Scientist: A glutamine in a short loop just past a helix sits at the heart of this site on V-type proton ATPase subunit H.

The target sequence is: MDIRGAVDAAVPTNIIAAKAAEVRANLVNWQSYLQSQMISAEDCEFIKKFEVANSEEKQIILTKEGHQCAKTFLNLMAHISKEQTVQYILTLIDDTLQVMSEMMVEDIL

The starting antibody Fv is: VH: EVQLVQSGAEVKKPGSSVKVSCKASGGDFDYYEFSWVRQAPGQGLEWMGGINFLFDTINYAQKFQGRVTITADESTSTAYMELSSLRSEDTAVYYCARTDYSYDEEKPSWGQGTLVTVSS VL: NFMLTQPHSVSESPGKTVTISCTRSSGSIGSYQVYWYQQRPGSAPTTVIYRNNNRPSGVPDRFSGSIDSSSNSASLTISGLKTEDEADYYCQSGGGSSFPKVFGGGTKLTVL

Predicted structure:
């Protein structure tokens, strides 16, 4: 019983996870950002590929295109102010950090 | 073709402000981007700034930062550009251009232009 | 920031083909989409090419756009020139930190 209280503490983990899933489900129209000249073709191509990749595919992308990944996220965060889009980008950055952590564990083993 | 209707010509004194309007008909305002572009007599096109409702952003060219304010009224589908501290060099035709991102041809459509003359 | 450089003027005879260049000073021309506008004397601009090489409805198919990475330039090509094509032409692109949208200096096309 008390372990449920810890799980339900001041920052409820399952509420945060549900909100993150909601944000991830609302894909951004990157083509419109490209049309408005707010993002480059390179950033648009990268983000569209990355957002639909599964975890294993993301590992391959990060191994081959780590520089472009960093560049794209920095460019998006510097130029995009729409809250829903910023939240979505943050979920992708979180995905990136999870994949990188998995890659480091695999290297140790 | 969708028409953008701008407010009429204005004559202004140096040091004053001008506010130009641009009414767009049709479409979904939430998918609009408005740009303001001016053209001094005998000169080329110069981007001043824009407001994008799809992305909730307002951007200004550095040259006009601090003097230009871009606003809109969604209920009337009208964008506004206000330029303050007017100088004779601000005499130009001021255009609005609108892109509707819900439409298959995502291209700017241009208003008729508004002549602003700054003279003593 | 960057500039888009166009020839100041071009001229050609009716029925011939003209190409107007638009060279980007920094960054890749292919990174941001290029638009082309036509402005006849006393008139507002109209869009003749969007997204590098697409024509809006009502623009004749003799207008075409292209990108050349090797010269870092975009081009507007008008074939079968008509006297009504006599106008100023502007290219436009984006991606400048201080000037998110940039116009070229414009090209006056004379049809002789």
């Amino acid at each position: 019983m008390d372990i449920r209280g810890a799980v339900d503490a001041a920052v409820p983990t399952n509420i945060i996870a549900a909100k993150a899933a909601e944000v991830r489900a609302n894909l951004v129209n990157w083509q419109s950002y490209l049309q408005s000249q707010m993002i480059s073709a390179e950033d648009c191509e990268f983000i569209k590929k990355f957002e639909v990749a599964n975890s294993e595919e993301k590992q391959i992308i990060l191994t081959k295109e780590g520089h472009q990944c960093a560049k794209t996220f920095l460019n998006l965060m510097a130029h995009i102010s729409k809250e829903q889009t910023v939240q979505y980008i943050l979920t992708l950055i979180d995905d990136t950090l999870q994949v990188m952590s998995e890659m480091m564990v695999e290297d140790i083993l | 073709e969708v028409q953008l209707v701008q407010s009429g010509a204005e004559v202004k004194k140096p040091g004053s402000s001008v506010k130009v309007s641009c009414k767009a008909s049709g479409g979904d305002f939430d998918y609009y981007e408005f740009s303001w572009v001016r053209q001094a007599p005998g000169q080329g096109l110069e981007w001043m700034g824009g407001i994008n409702f799809l992305f909730d952003t307002i951007n200004y060219a550095q040259k006009f930062q601090g003097r230009v304010t871009i606003t809109a009224d969604e209920s009337t589908s009208t964008a506004y550009m206000e330029l303050s501290s007017l100088r004779s060099e601000d005499t130009a035709v001021y255009y609005c251009a609108r892109t509707d991102y819900s439409y298959d041809e995502e291209k700017p459509s241009w208003g008729q232009g508004t002549l602003v003359t700054v003279s003593s | 920031n960057f500039m888009l450089t166009q020839p100041h003027s071009v001229s050609e005879s009716p029925g011939k083909t003209v190409t107007i260049s638009c060279t980007r000073s920094s960054g890749s021309i292919g990174s941001y989409q290029v638009y082309w506008y036509q402005q006849r004397p006393g008139s507002a601009p109209t869009t003749v090419i969007y997204r590098n090489n697409n024509r809006p409805s009502g623009v004749p198919d003799r207008f075409s756009g292209s990108i050349d990475s090797s010269s870092n330039s975009a081009s507007l090509t008008i074939s079968g020139l008509k006297t009504e094509d006599e106008a100023d032409y502007y290219c436009q692109s984006g991606g400048g930190s201080s000037f998110p949208k940039v116009f070229g200096g414009g090209t006056k096309l004379t049809v002789l």

How does the antibody meet that glutamine?

Colleague: That is target Q37, and the light chain surrounds it. H: and L: mark the antibody's heavy and light chains, each numbered sequentially, while residues without a prefix are the target's. L:Y32 and L:Y35 lie against Q37, and L:Q33 and L:Q92 hydrogen-bond to it. From the heavy chain, H:F55 and H:Y101 cover the end of the preceding helix. Every structure and binding outcome here comes from computation, not from experiment.

Scientist: What does the first step, H:L54T + H:D56R + L:Y35R + L:S93F, do?

Colleague: It is predicted to weaken binding relative to the reference, meaning the best design so far, here the starting Fv. In the reference, H:L54 has a backbone hydrogen bond with K82, H:D56 lies near that lysine, and L:Y35 bonds to the backbone of Q35. An arginine beside K82 could be repelled, but the variant has no reliable pose to confirm that.

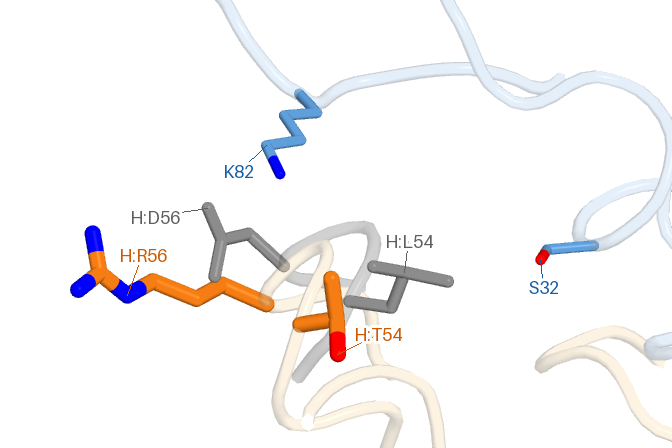
H:L54T + H:D56R is overlaid on the reference pose near S32 and K82, with old side chains gray, new ones orange and target residues blue. The close-ups each come from a single predicted structure, whose polar contacts are dashed; the text follows the consensus of the predictions, so the two can differ.

Scientist: How about L:S31Q + L:Y32R + L:G95P?

Colleague: Predicted affinity is lower. In CDR-L1, L:S31 normally pairs backbone to backbone with A41 and hydrogen-bonds to E42, while the L:Y32 ring rests on Q37, I39 and S40. Long, flexible replacements may spoil that close fit, or proline may distort CDR-L3. With the new pose uncertain, these remain guesses.

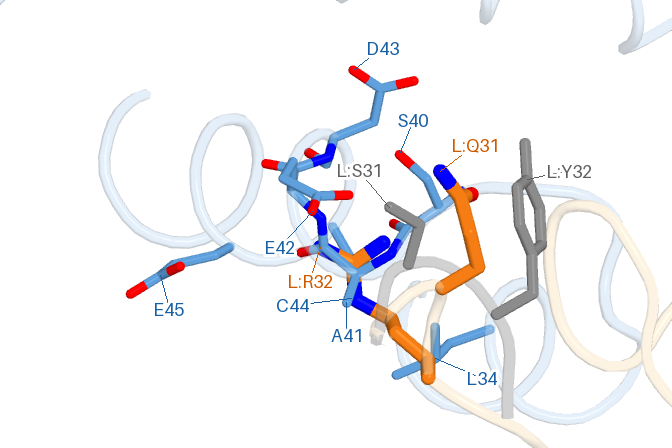
L:Y32R + L:S31Q is laid onto the reference pose beside L34, S40, A41 and E42.

Scientist: And L:Y32L + L:Q33N + L:Y35L + L:S93N?

Colleague: That step is inferior by the score. It removes both tyrosine rings flanking Q37 and shortens L:Q33, which leans on L34. Less surface around the target loop is a plausible cause, although the variant cannot be placed with confidence.

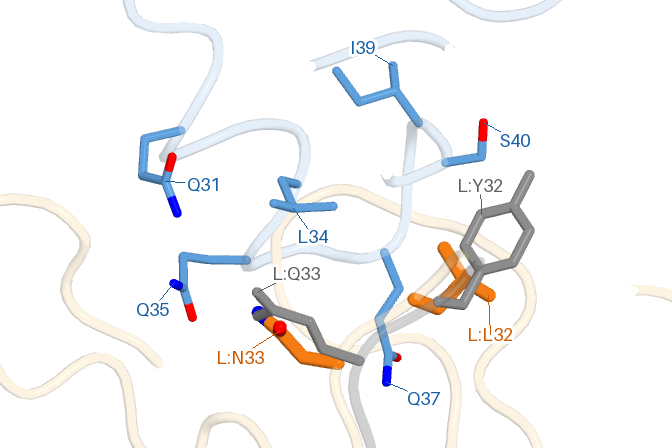
L:Q33N + L:Y32L appears on the reference pose with L34, Q37, I39 and S40.

Scientist: What comes of H:Y101F + H:E106D + L:S31H + L:Y35F?

Colleague: The combination is predicted to be deleterious. H:Y101 ordinarily lies against Q35 and S36, and H:E106 only grazes Q35. The light-chain mutations remove hydroxyls from residues that hydrogen-bond to E42 and the Q35 backbone, which may matter. No dependable pose emerges, and no single mutation can take the blame.

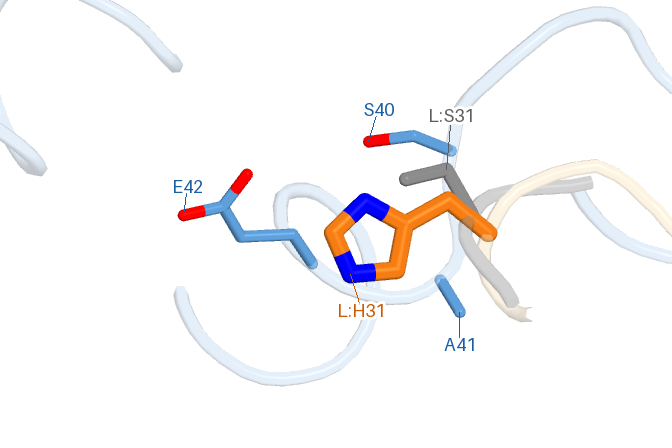
L:S31H is shown with S40, A41 and E42.

Scientist: What does L:Y32L do alone?

Colleague: It is predicted to weaken binding. The tyrosine spans Q37, I39 and S40, and this mutation by itself leaves the complex without a trustworthy pose. Leucine is hydrophobic but branched and shorter, so the loop probably suits a broad, flat ring better.

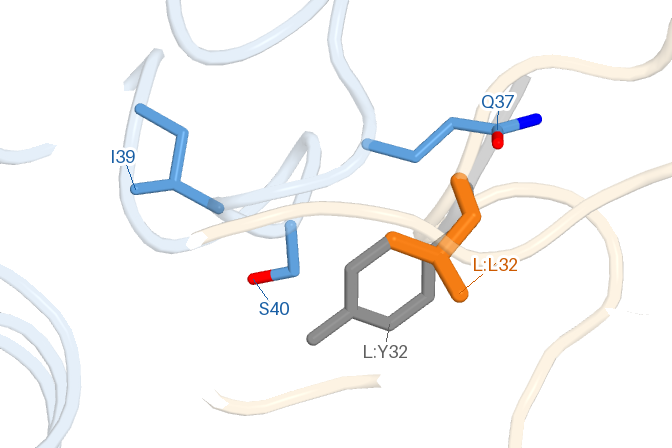
L:Y32L is superimposed on the reference pose against Q37, I39 and S40.

Scientist: How does H:F55L + H:D56G + L:Y32N + L:G94Y fare?

Colleague: Its predicted affinity is lower. In the reference, H:F55 of CDR-H2 sits among S32, Y33, S36 and M38, and L:G94 just brushes Q37. The new contacts are unresolved. Losing the L:Y32 ring again could be enough, so this says little about the other mutations.

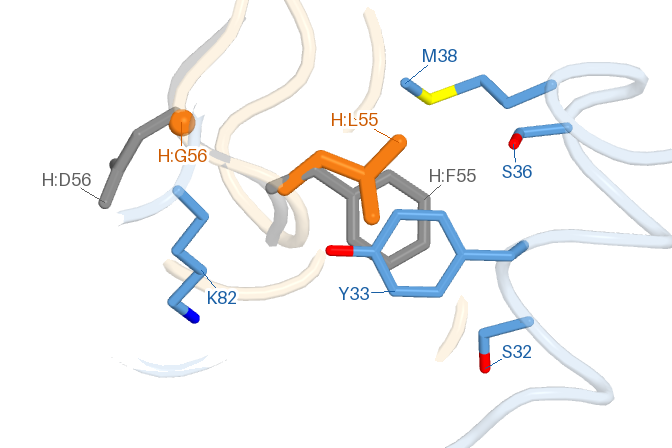
H:F55L + H:D56G is overlaid on the reference pose near S32, Y33, M38 and K82.

Scientist: What about H:L54V + H:Y101V + L:Y35D + L:S93K?

Colleague: They are predicted to be harmful together. The tyrosines reaching Q35, S36 and Q37 give way to a small valine and a charged aspartate, and a lysine arrives nearby. Lost packing and the cost of burying charge are both possible explanations, but there is no firm pose to check.

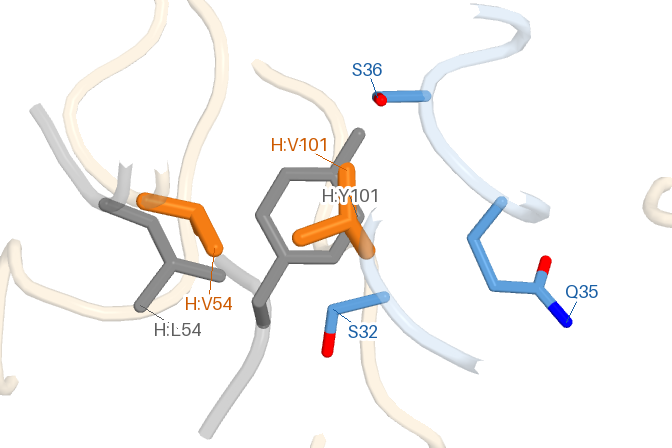
H:Y101V + H:L54V is placed on the reference pose beside S32, Q35 and S36.

Scientist: And the step with H:N52S + L:S31W + L:G94K + L:K101Y?

Colleague: By the score it is inferior, so the starting Fv is still the reference. Of the original residues, only L:S31 makes more than glancing contact. Tryptophan may be too bulky where the backbone approaches A41, though the variant's placement is too uncertain to tell.

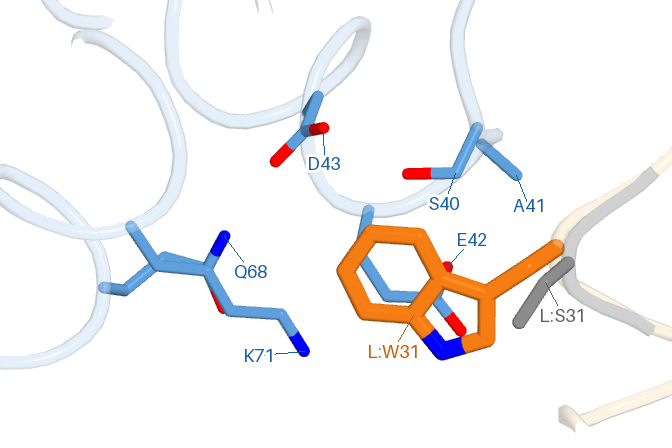
L:S31W is laid onto the reference pose near A41, E42, Q68 and K71.

Scientist: What happens with H:F55V + H:E106D + L:K101R?

Colleague: The set is predicted to be about neutral and is not carried forward. H:D106 now touches and hydrogen-bonds to Q35, and L:R101 bonds to Q37 and the S36 backbone. H:L54 and H:D56 also gain packing. However, H:V55 keeps only Y33 and M38, H:T57 leaves M38, and L:Y35 comes off Q37. The gains and losses may cancel.

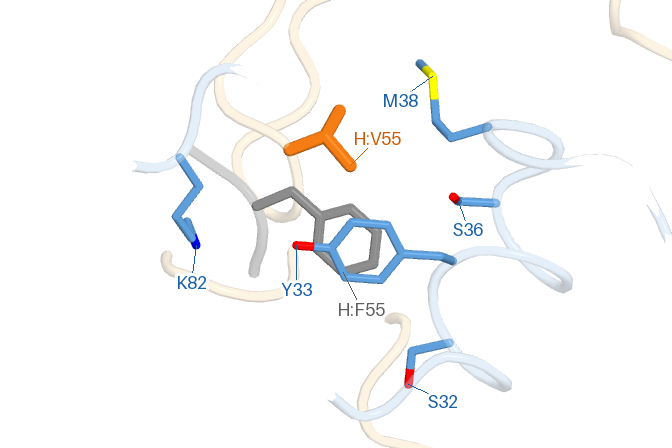
H:F55V is shown among S32, Y33, S36, M38 and K82.

Scientist: What does H:T57A do alone?

Colleague: It is predicted to strengthen binding, and this variant becomes the reference. Threonine presses against M38, whereas alanine hardly reaches it, so the contacts don't explain the gain. Perhaps a small side chain without a hydroxyl sits more easily beside methionine.

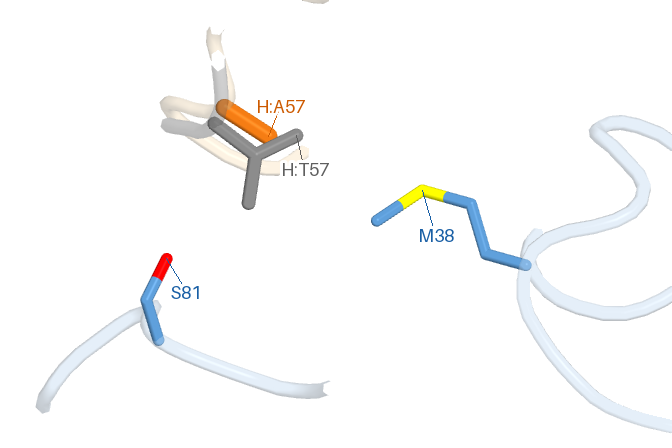
H:T57A is shown next to M38 and S81.

Scientist: On that background, how does H:F55I fare?

Colleague: Predicted affinity is lower, so phenylalanine stays. Isoleucine holds Y33 and M38 but loses S32. H:L54 picks up S32 while giving up its backbone hydrogen bond with K82, and a new salt bridge from H:D56 to K82 apparently fails to compensate. Branching close to the backbone may shift this loop.

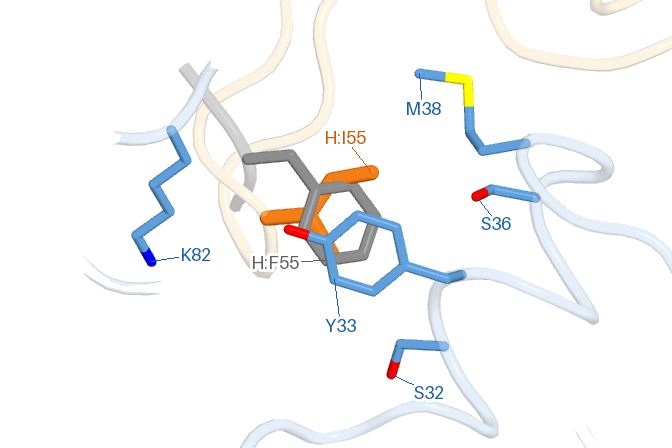
H:F55I appears with S32, Y33, S36, M38 and K82.

Scientist: How about H:L54Q + L:S31M + L:S93Q?

Colleague: That is predicted to weaken binding greatly and is dropped. The reference uses H:L54 to bond with K82 and L:S31 to bond with A41 and E42, while the variant has no credible pose. A larger residue again replaces L:S31, which is suggestive, but that change always comes with others.

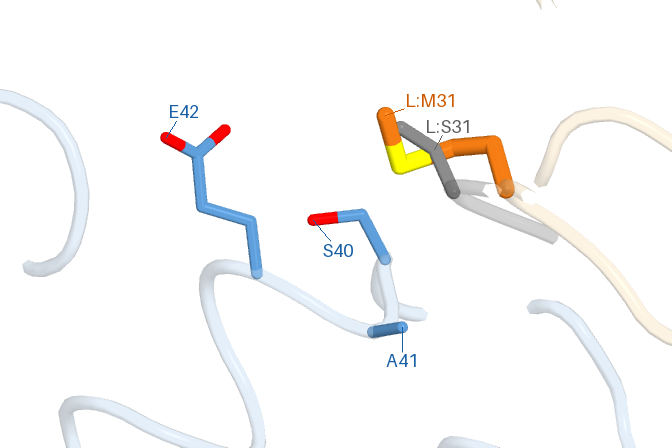
L:S31M is drawn beside S40, A41 and E42.

Scientist: What comes of H:F55L + H:Y101F + L:Q33Y?

Colleague: Predicted affinity is far higher, and all three mutations enter the reference. L:Y33 keeps the glutamine's contact with L34 and its backbone hydrogen bond with Q37, then adds packing against Q35 and a hydrogen bond to Q31. H:F101 covers S32, Q35 and S36, where tyrosine in the previous reference covers only S36. H:L55 retains S32, Y33 and M38. Elsewhere, H:E33 and H:N52 gain hydrogen bonds to S36, and H:A57 settles against M38.

Fuller coverage of the helix probably helps, but the credit belongs to the set. Both heavy-chain mutations also occur in earlier losing combinations, so a group's outcome need not apply to each member.

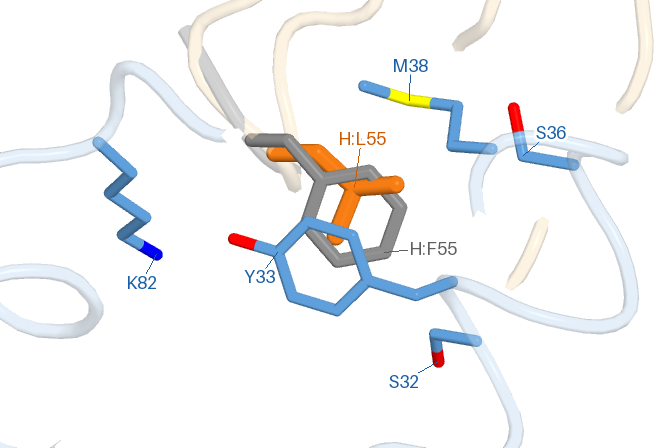
H:F55L is shown with S32, Y33, S36, M38 and K82.

Scientist: And H:D56E + H:E105D + L:F99L + L:P100N?

Colleague: This step is predicted to be beneficial and gives the new reference. L:L99 keeps the phenylalanine's contact with H79 and also reaches M38, a good partner for an aliphatic side chain. Like the aspartate, H:E56 lies against K82 and has a backbone hydrogen bond with S81. Neither H:E105D nor L:P100N involves steady target contact, before or after. The added M38 packing may outweigh the loss of H:N52's bond to S36 and L:Y35's contact with Q37, though indirect effects on loop shape are also possible.

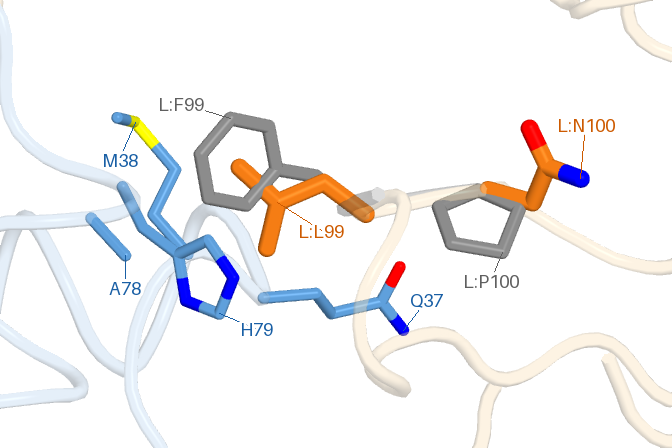
L:F99L + L:P100N appears near Q37, M38, A78 and H79.

Scientist: What does H:L54M do?

Colleague: It is predicted to be harmless but no real help, so leucine stays. Methionine preserves the backbone hydrogen bond with K82 and adds contact with S32. A position working mainly through its backbone might well accept either side chain.

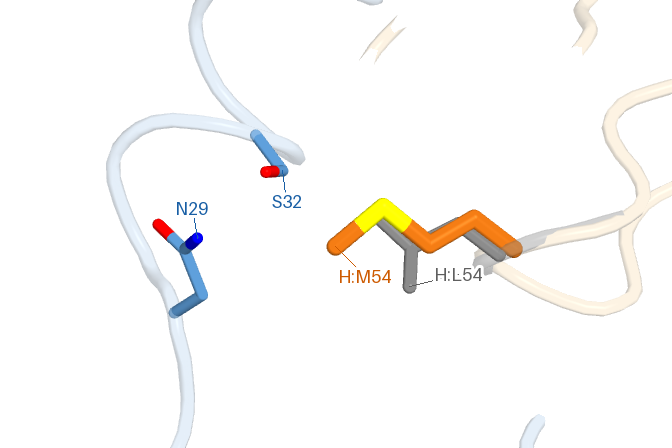
H:L54M is drawn with N29 and S32.

Scientist: And L:G94E?

Colleague: It is predicted to be strongly deleterious. Glycine lies at the edge of Q37, but with glutamate the antibody adopts a different pose, in which L:E94 hydrogen-bonds to target N54. The original arrangement probably has no room for a long, charged side chain there.

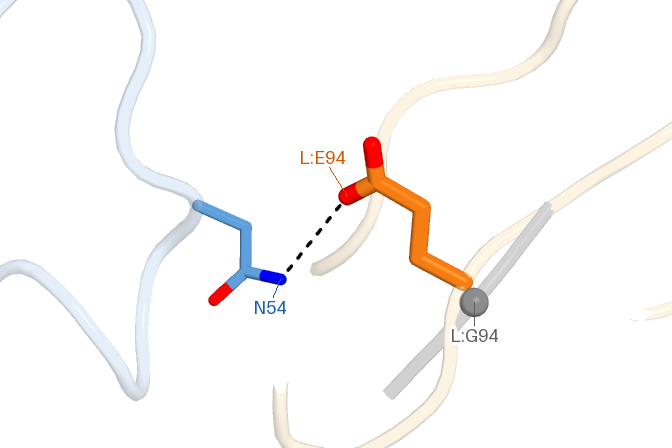
L:G94E is shown near target N54, with the old binder laid onto the new pose.

Scientist: Which design is best overall?

Colleague: The one carrying H:F55L + H:D56E + H:T57A + H:Y101F + H:E105D + L:Q33Y + L:F99L + L:P100N. It is far superior to the start by the score, and its interface is predicted with confidence.

Its sequence is: VH: EVQLVQSGAEVKKPGSSVKVSCKASGGDFDYYEFSWVRQAPGQGLEWMGGINFLLEAINYAQKFQGRVTITADESTSTAYMELSSLRSEDTAVYYCARTDFSYDDEKPSWGQGTLVTVSS VL: NFMLTQPHSVSESPGKTVTISCTRSSGSIGSYYVYWYQQRPGSAPTTVIYRNNNRPSGVPDRFSGSIDSSSNSASLTISGLKTEDEADYYCQSGGGSSLNKVFGGGTKLTVL

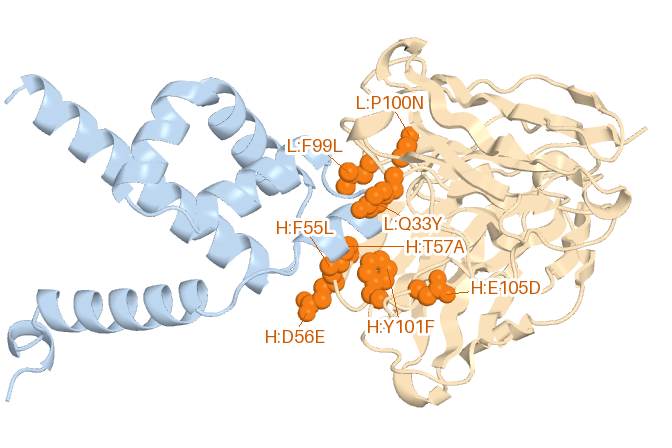
The whole final complex shows the target in pale blue and the binder in pale orange, with side chains that differ from the start as orange spheres.

Scientist: So what does this target want from a binder?

Colleague: The predictions favor aromatic rings and hydrogen-bond partners around Q37 and the preceding helix. The clearest case is L:Y32 across Q37, I39 and S40. L:Y33 and H:F101 cover the helix, though their support comes from a shared step. L:Q92 bonds to Q37, L:Y35 and L:R51 to Q35, H:E33 and L:K101 to S36, and the small L:S31 to A41 and E42.

Around M38, they favor modest nonpolar side chains: H:L55, H:A57 and L:L99. Beside that patch, H:L54 and H:E56 hold K82 and S81 through backbone hydrogen bonds.

They argue against leucine in place of L:Y32, isoleucine at H:55 and, most strongly, glutamate in place of L:G94. Enlarging L:S31 or replacing L:Y35 also looks risky, though that evidence comes only from combined mutations.